# Designing a minibinder against a bacterial PD-(D/E)XK endonuclease-like domain-containing protein

A leucine in a loop, with acidic residues nearby, forms the hydrophobic centre of this site on a bacterial PD-(D/E)XK endonuclease-like domain-containing protein. The starting design, a 65-residue minibinder, surrounds it with side chains from two strands and a helix.

Target sequence: MMAAPGYNPLRWDCAAQGCFNLKRRPKIELFADCFPGRISFGDVDGIVEIGGNALLLEWKSEPRELPTGQRLLYQRLTRSGLCAAMVVVGDAETMLVDGTSIFDRGTRYPPHGYEPADLACIKRRLAAWSEWAERHPAIGLPR

Starting binder: GRPPDVLSARAELNAEGRLVLTYQLPGRVRRIESTDEELRELMEAHGAATPEELVEIVRRVLDSR

Folding the sequences together gives this model.
């Protein structure tokens, strides 16, 4: 579709709000019966990998409580220590940040809700994680 | 995606020169104020030379929703 240019050109699926790219996003709900129970694919706003360590980014527009399934997902996924998940609350188009919550080794910080944060804080935390991940490669060996 | 409950949004600089976004929601108002450091980061990210220019860029973003 040529008529709906996005604000964020790095988001290939659709950067403008009303122009979510229905033609290019796979209909992942077609795979729902491939998994047991109520398991289905989740969406990930961002992911980065360094030395076998991963950090997942989840972006929320409001400081709402995480759905139980998403909270359990992040708790379980991060339990091994090979993955962390950072939830950021803010306006994705302007990048004004309001708050954050992080899951690490099965534990959420803060334990409930979100702590105040700004974009500079998020950048510092990502840089700190990056430095840690470079020093603690997970590929092929326990640290 | 787009928050379905936001009725309108506006941007301004407050008396301290910080960016403030104000969202009108059903029955309530939500306000987010930048820090000074975040203001500088946002100016760099959006290519604004002044805080006033940043507000104009942000207003155009909000208006395109």
């Amino acid at each position: 579709m040529m008529a709906a240019p996005g604000y964020n050109p790095l988001r290939w699926d659709c950067a403008a709000q009303g122009c979510f790219n229905l033609k290019r996003r796979p209909k992942i709900e077609l795979f729902a019966d491939c998994f047991p129970g109520r398991i289905s694919f989740g969406d990930v706003d961002g992911i980065v990998e360094i030395g076998g360590n991963a950090l997942l980014l989840e972006w929320k527009s409001e400081p709402r409580e995480l759905p139980t399934g998403q909270r359990l997902l992040y708790q379980r996924l991060t339990r091994s220590g090979l993955c962390a998940a950072m939830v950021v609350v803010g306006d994705a188009e302007t990048m004004l940040v309001d708050g954050t919550s992080i899951f690490d080794r099965g534990t959420r910080y803060p334990p409930h809700g979100y702590e105040p944060a700004d974009l500079a804080c998020i950048k510092r935390r990502l840089a700190a994680w990056s430095e840690w991940a470079e020093r603690h490669p997970a590929i092929g060996l326990p640290r | 995606g787009r928050p379905p409950d936001v009725l309108s949004a506006r941007a301004e600089l407050n008396a301290e020169g910080r960016l403030v976004l104000t969202y009108q929601l059903p029955g309530r108002v939500r306000r987010i104020e930048s820090t000074d450091e975040e203001l500088r980061e946002l100016m760099e990210a959006h290519g604004a030379a002044t805080p006033e220019e940043l507000v104009e860029i942000v207003r155009r973003v909000l208006d395109s929703r």

All structures and changes in binding described here come from computation, not experiment. Each candidate is made from the current lead, initially the starting design, and is compared with it.

## P3N/T35R

Both substitutions fall in binder loops: P3 grazes target S61, and T35 hydrogen-bonds to target D118. Predicted affinity decreases, and the pair is dropped. No reliable bound structure emerges. Losing the threonine's hydrogen bond may contribute, although the two changes cannot be separated.

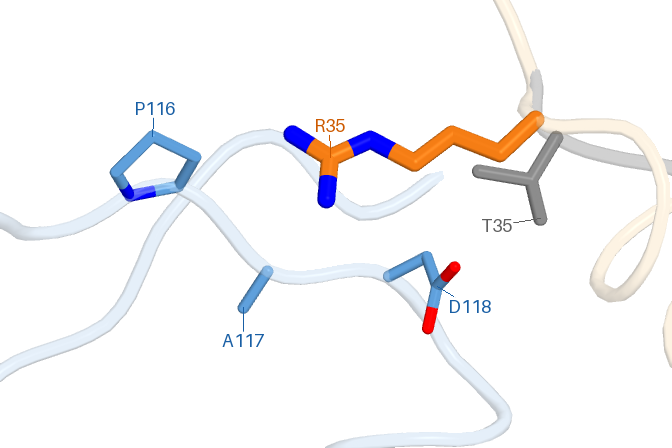
T35R is shown near target P116, A117 and D118, with the old side chain gray, the new one orange and target residues blue. Each close-up shows one of several predicted models, with close polar atoms joined by dashes; the text follows the consensus of the predictions, so the two can differ.

## P3S/I32M/L62E

Binder I32, on the third strand, rests against target L96 and D98. Binder P3 brushes target S61, and binder L62, in the second helix, skims target D91 and T94. The result is a large predicted loss, and the current lead stays. The binding mode is uncertain, but a flexible methionine may fit less snugly, and the new glutamate may repel target D91.

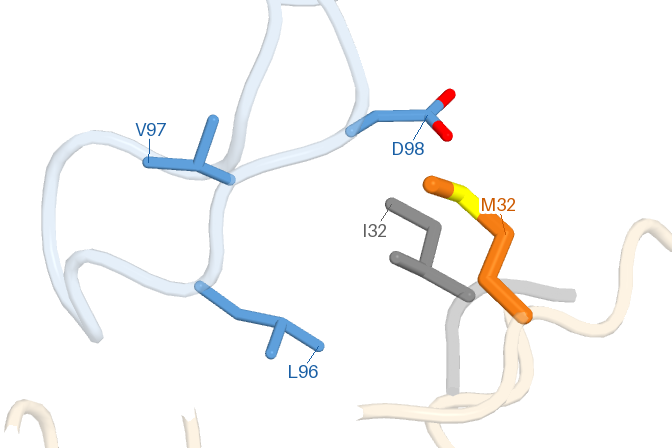
I32M is overlaid on the current lead's pose beside target L96, V97 and D98.

## E38Q/H46T

In the binder's first helix, E38 hydrogen-bonds to the backbone of target V97 and L119, close to the like charge of target D118. Binder H46 bonds to the backbone of target T94. Computed binding goes down sharply, so the candidate is set aside. With no dependable pose to inspect, one possibility is that threonine is too short to replace the histidine's bond.

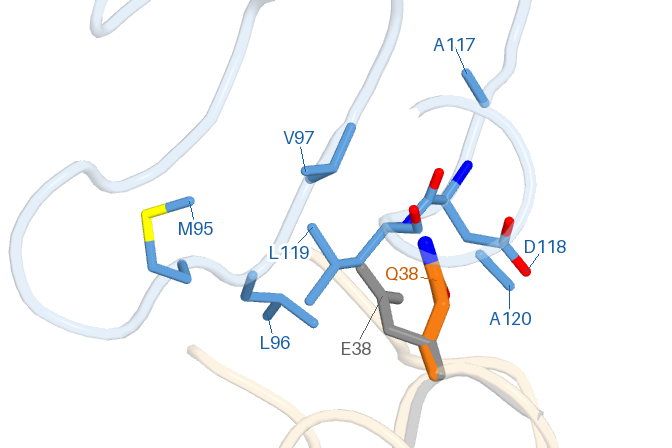
E38Q is superimposed on the current lead's pose among target V97, D118 and L119.

## G1S/S34L

The binder's N-terminal G1 makes only glancing contact with target R11, as does its loop residue S34 with target L96. The pair is expected to hurt greatly and is not kept. The binder cannot be placed with confidence, and such slight original contacts do not explain the loss.

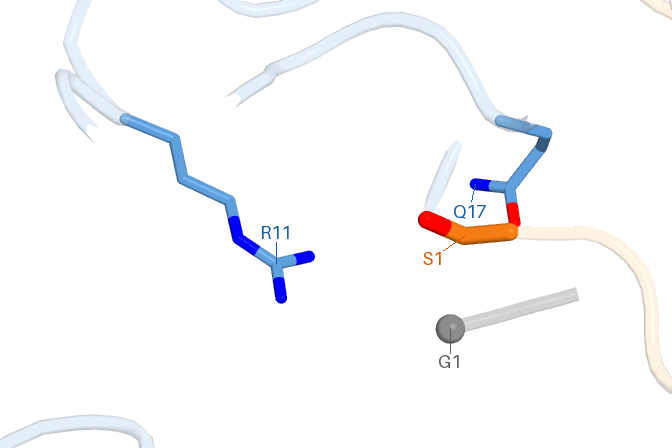
G1S is laid onto the current lead's pose near target R11 and Q17.

## E38N/V61Y

Binder E38 reaches the backbone of target V97 and L119, while binder V61, in the second helix, leans on target E93. This combination is predicted to be strongly deleterious, leaving the current lead in place. Its geometry is unresolved. Asparagine, one methylene shorter, may fall short of the backbone, or tyrosine may be too bulky.

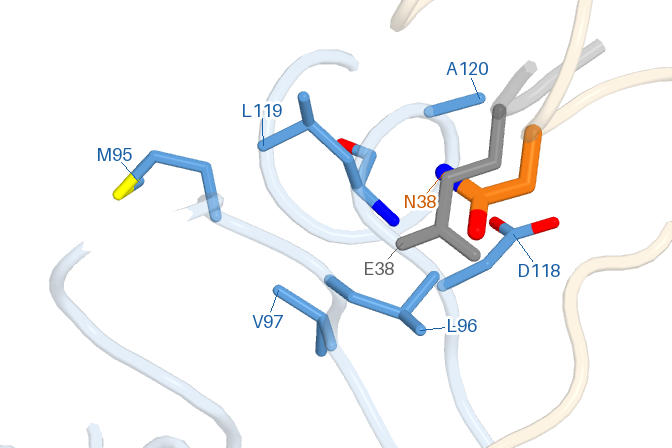
E38N appears with target L96, V97, D118 and L119.

## E38Q/V61I

The same binder positions change: E38, which bonds to the target backbone beside the acidic target D118, and V61, which contacts target E93. Predicted affinity increases greatly, and this candidate becomes the current lead.

Binder Q38 keeps the hydrogen bonds to the backbone of target V97 and L119 and lies against target L96, V97, D118 and L119. Glutamine has glutamate's reach without its charge, so it probably relieves repulsion from target D118. Binder I61 touches target T94 as well as E93. Neither substitution is tested alone, so the credit cannot be divided. The earlier predicted loss with E38Q/H46T now points toward H46T.

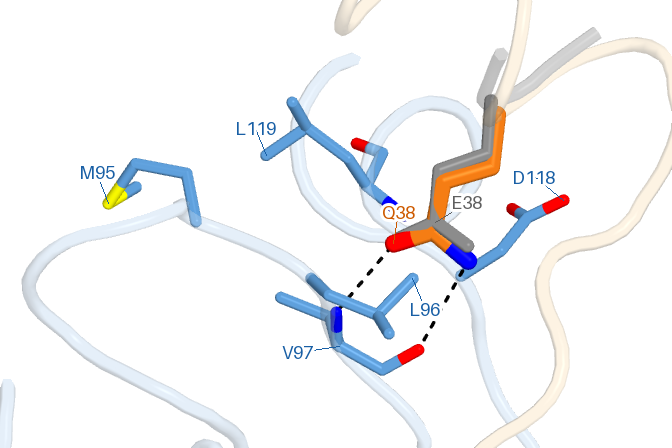
E38Q is shown among target M95, L96, V97, D118 and L119.

## R2N/L42A

Binder R2 is a loop residue without a steady partner, whereas L42, in the first helix, nestles against target M95 and L96. A large predicted loss follows, and both substitutions are discarded. No trustworthy complex is obtained, but alanine would plausibly leave a gap over the hydrophobic centre of the site.

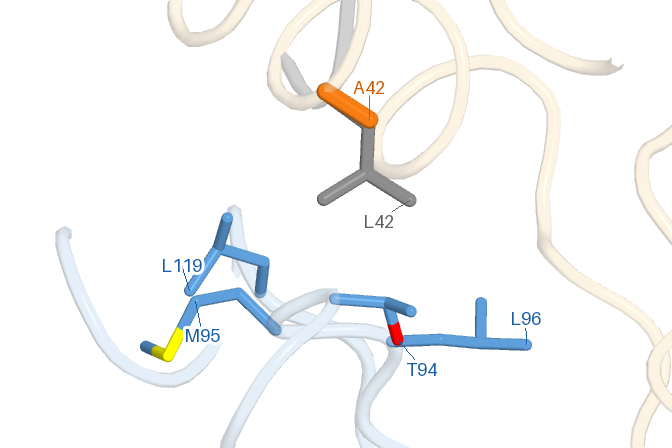
L42A is overlaid on the current lead's pose beside target M95, L96 and L119.

## P3S/D5I/E16Q

Of these binder loop residues, only P3 reaches the target, brushing its S61. The set is predicted to be about neutral and is not carried forward. Binder S3 keeps the same light contact, and I5 and Q16 find no lasting partner, which probably explains why so little changes.

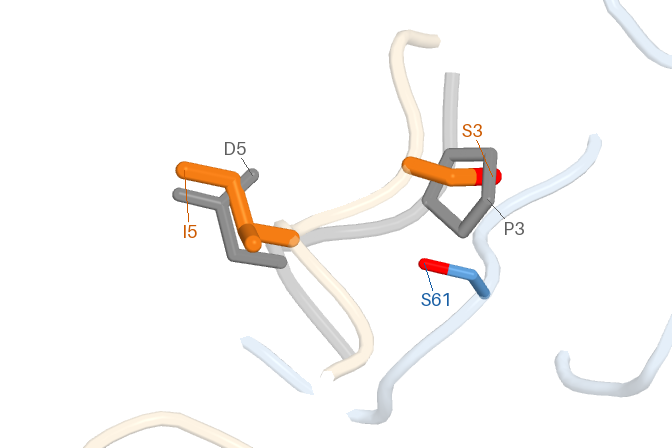
P3S and D5I are shown with target S61.

## P4E/I32Y/I61W

Binder P4, in the N-terminal loop, sits against target E62. Binder I32 covers target L96 and D98, and binder I61 meets target E93 and T94. Computed binding falls steeply, and the current lead stands. Although the pose is uncertain, the aromatic rings may crowd spaces that suit isoleucine, and the added glutamate may repel target E62.

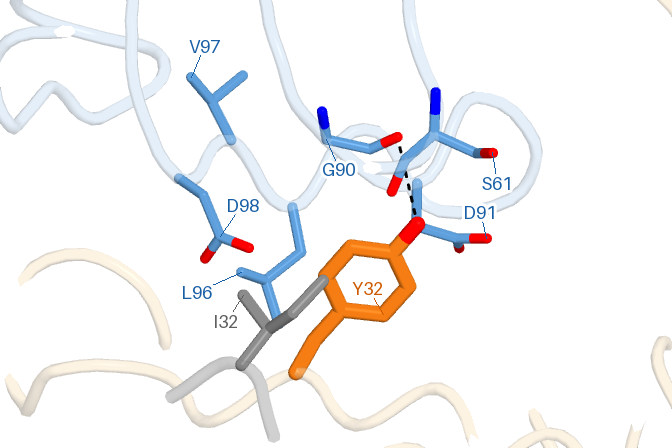
I32Y appears near target D91, L96, V97 and D98.

## Y23A/I32A/Q38E

Binder Y23, on the second strand, hydrogen-bonds to target D91. Binder I32 contacts target L96 and D98, and binder Q38 bonds to the target backbone beside D118. The trio is expected to hurt severely and is dropped. No convincing bound arrangement is found. The alanines remove contacting groups and glutamate restores a charge next to target D118, so all three could contribute.

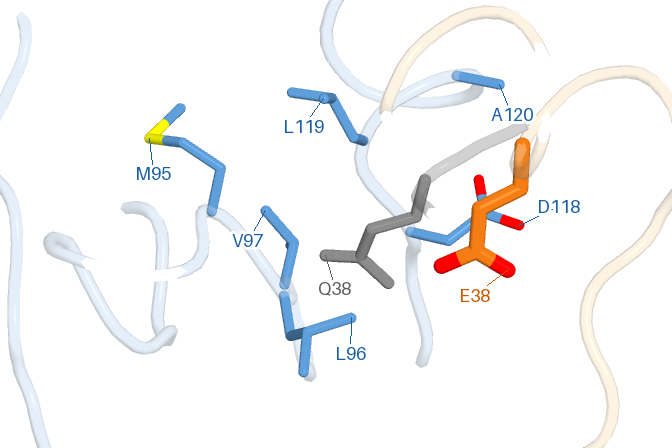
Q38E is shown with target V97, D118, L119 and A120.

## L21H/R28K/E37Y

On the binder's strands, L21 touches target D91, T94 and L96, and R28 forms a salt bridge with target E62 while lying near target R64. Binder E37, in the first helix, pairs with target R124 and sits by target A120 and D118. Predicted affinity decreases, so the current lead is retained.

Binder H21 keeps the leucine's neighbours and adds a hydrogen bond to target T94. However, binder K28 has no stable contact, and Y37 only skims target D118 and A120. Elsewhere, binder Y23 and R65 lose their packing against target D91 and E93, respectively. The missing salt bridges may outweigh the new bond.

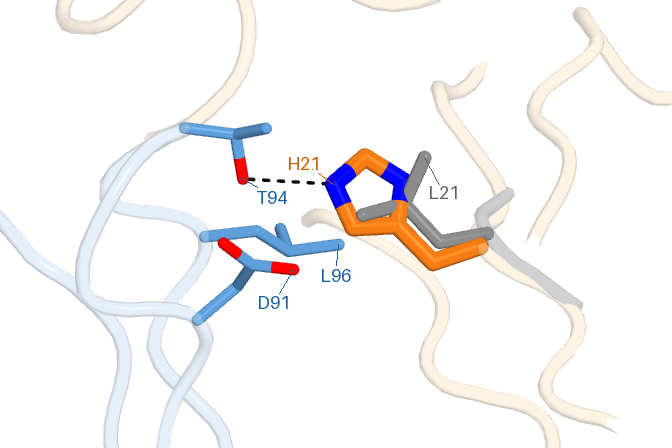
L21H is shown beside target D91, T94 and L96.

## R2Y/I32V

Binder R2 has no regular target contact, and binder I32 lies over target L96 and D98. The outcome is a predicted loss, and neither change is kept. Binder Y2 now reaches target A15, and V32 retains the isoleucine's partners. Yet binder L21 and Y23 no longer press against target D91, nor binder R65 against target E93. A small shift in how the binder sits may cost more than the new peripheral contact provides.

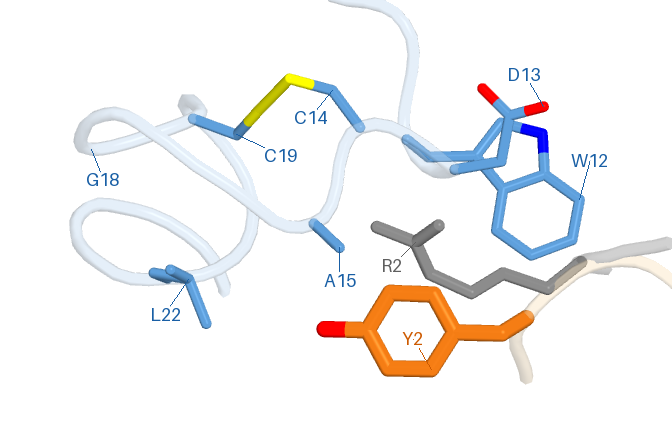
R2Y appears with target W12, C14, A15 and G18.

## I32A/S34I

These nearby binder residues both face target L96: I32 contacts it along with target D98, while S34 only grazes it. Computed binding goes far down, and the candidate is rejected. Its placement is unreliable. Alanine probably leaves target L96 poorly covered, although both candidates with a larger hydrophobic residue at binder position 34 also fare badly.

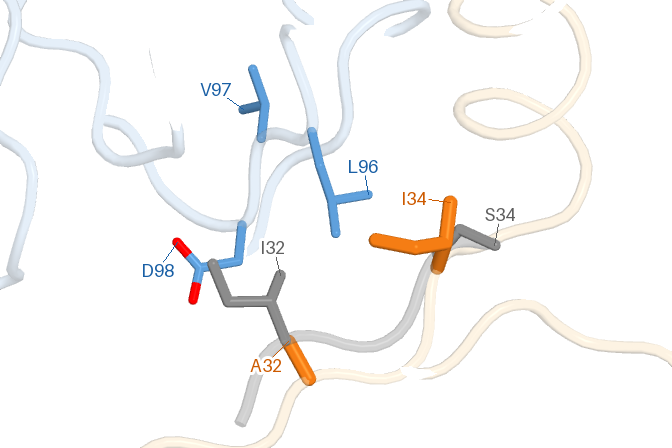
I32A and S34I are superimposed on the current lead's pose near target L96, V97 and D98.

## P4R/T35H/V58N

Binder P4 contacts target E62, binder T35 hydrogen-bonds to target D118, and binder V58, in the second helix, abuts target T94. Together the substitutions are predicted to be highly deleterious and are dropped. No clear pose emerges. Histidine may fail to reproduce the compact hydroxyl contact, and asparagine may suit the valine's packing role poorly.

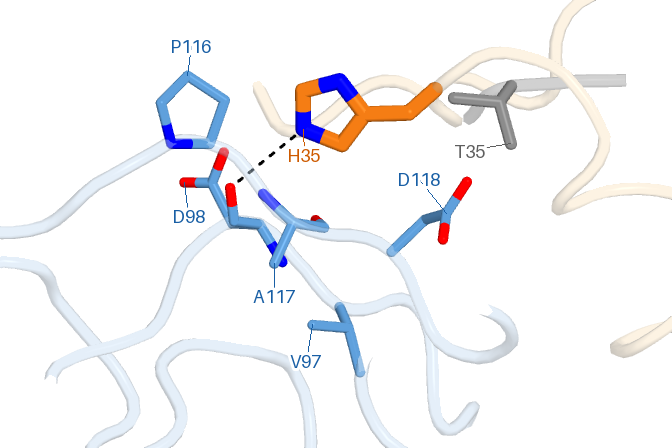
T35H is shown near target D98, P116, A117 and D118.

## R28H/L42Y/I61K

Binder R28 pairs with target E62, binder L42 rests on target M95 and L96, and binder I61 adjoins target E93 and T94. Predicted affinity drops sharply, and the current lead is unchanged. The new contacts cannot be assigned reliably. Histidine probably gives up the salt bridge, tyrosine may overfill the leucine's space, and lysine lacks isoleucine's compact shape.

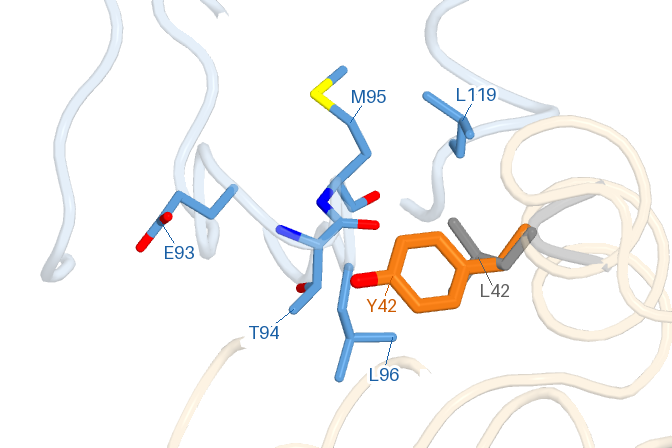
L42Y is laid onto the current lead's pose beside target T94, M95, L96 and L119.

## P3S/L21Q/M43A

Binder P3 brushes target S61, and binder L21 touches target D91, T94 and L96. Binder M43, in the first helix, has no steady target contact. The combination brings a predicted gain and becomes the current lead.

Binder Q21 hydrogen-bonds to target T94 and stays against T94 and L96, though no longer against D91. Binder S3 still only grazes target S61, and A43 has no lasting partner. The new bond is a plausible cause: H21 makes one too, but in a candidate that also loses salt bridges. P3S appears earlier in a neutral set, but a contribution from it or from M43A cannot be excluded.

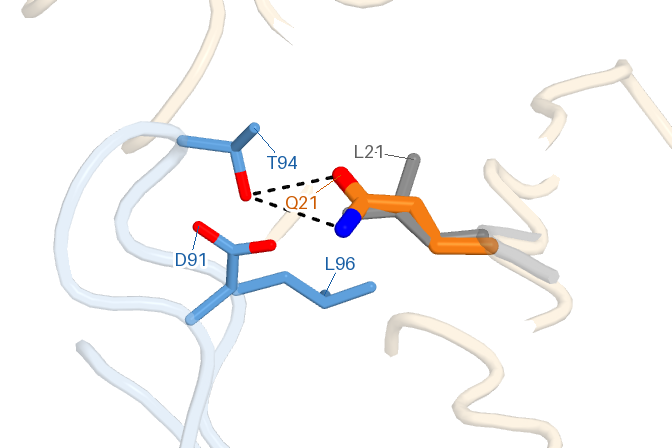
L21Q is shown with target D91, T94 and L96.

## R30K/H46Q/V58N

Binder R30, on the third strand, bonds to the backbone of target S61, lies along target E62 and forms a salt bridge with target D98. Binder H46 and V58 both contact target T94, the histidine through a backbone hydrogen bond. There is a large predicted loss, and the set is discarded. The complex is too uncertain to interpret directly. Lysine keeps the charge but may not bridge partners as arginine's guanidinium does, and the other changes may loosen the fit around target T94.

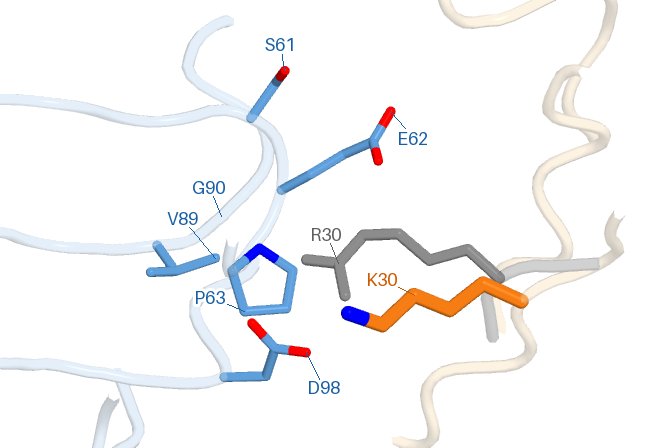
R30K is overlaid on the current lead's pose near target S61, E62 and D98.

## The final design: P3S/L21Q/E38Q/M43A/V61I

The best design overall combines E38Q/V61I with P3S/L21Q/M43A. Its predicted affinity is far above that of the starting design, and its interface is modelled with confidence.

Final binder: GRSPDVLSARAELNAEGRLVQTYQLPGRVRRIESTDEQLRELAEAHGAATPEELVEIVRRILDSR

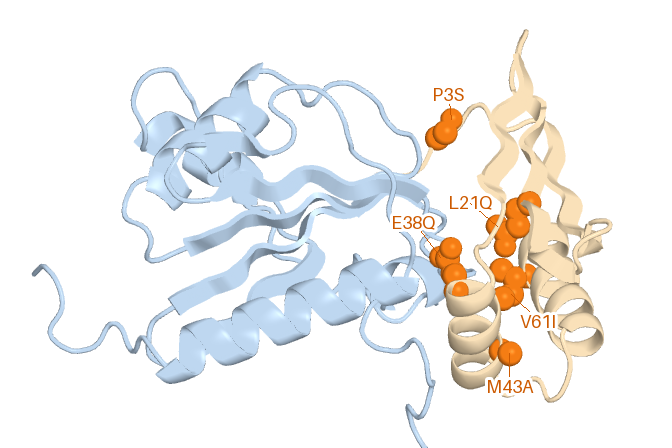
The final complex shows the target in pale blue, the binder in pale orange and side chains that differ from the start as orange spheres.

## What this target wants from a binder

The predictions favor medium-sized aliphatic side chains over the target loop from E93 to L96: binder I32 and L42 around target L96, and binder V58 and I61 against target T94. Around these, they favor neutral hydrogen-bonding groups with the right reach. Binder Q38 meets the backbone of target V97 and L119, binder Q21 and H46 engage target T94, binder Y23 meets target D91, and binder T35 meets target D118.

At the rim, the favored designs keep complementary charges. Binder R28 pairs with target E62, R30 with target D98, and R65 with target D91 and E93, while binder E37 and E41 pair with target R124 and K123, respectively.

Because substitutions come in groups, lessons about single positions remain inferences. Still, the predictions argue against an acid or a shorter amide at binder position 38, alanine at 32 or 42, aromatic bulk at 32, 42 or 61, and giving up established salt bridges or the backbone bond of binder H46.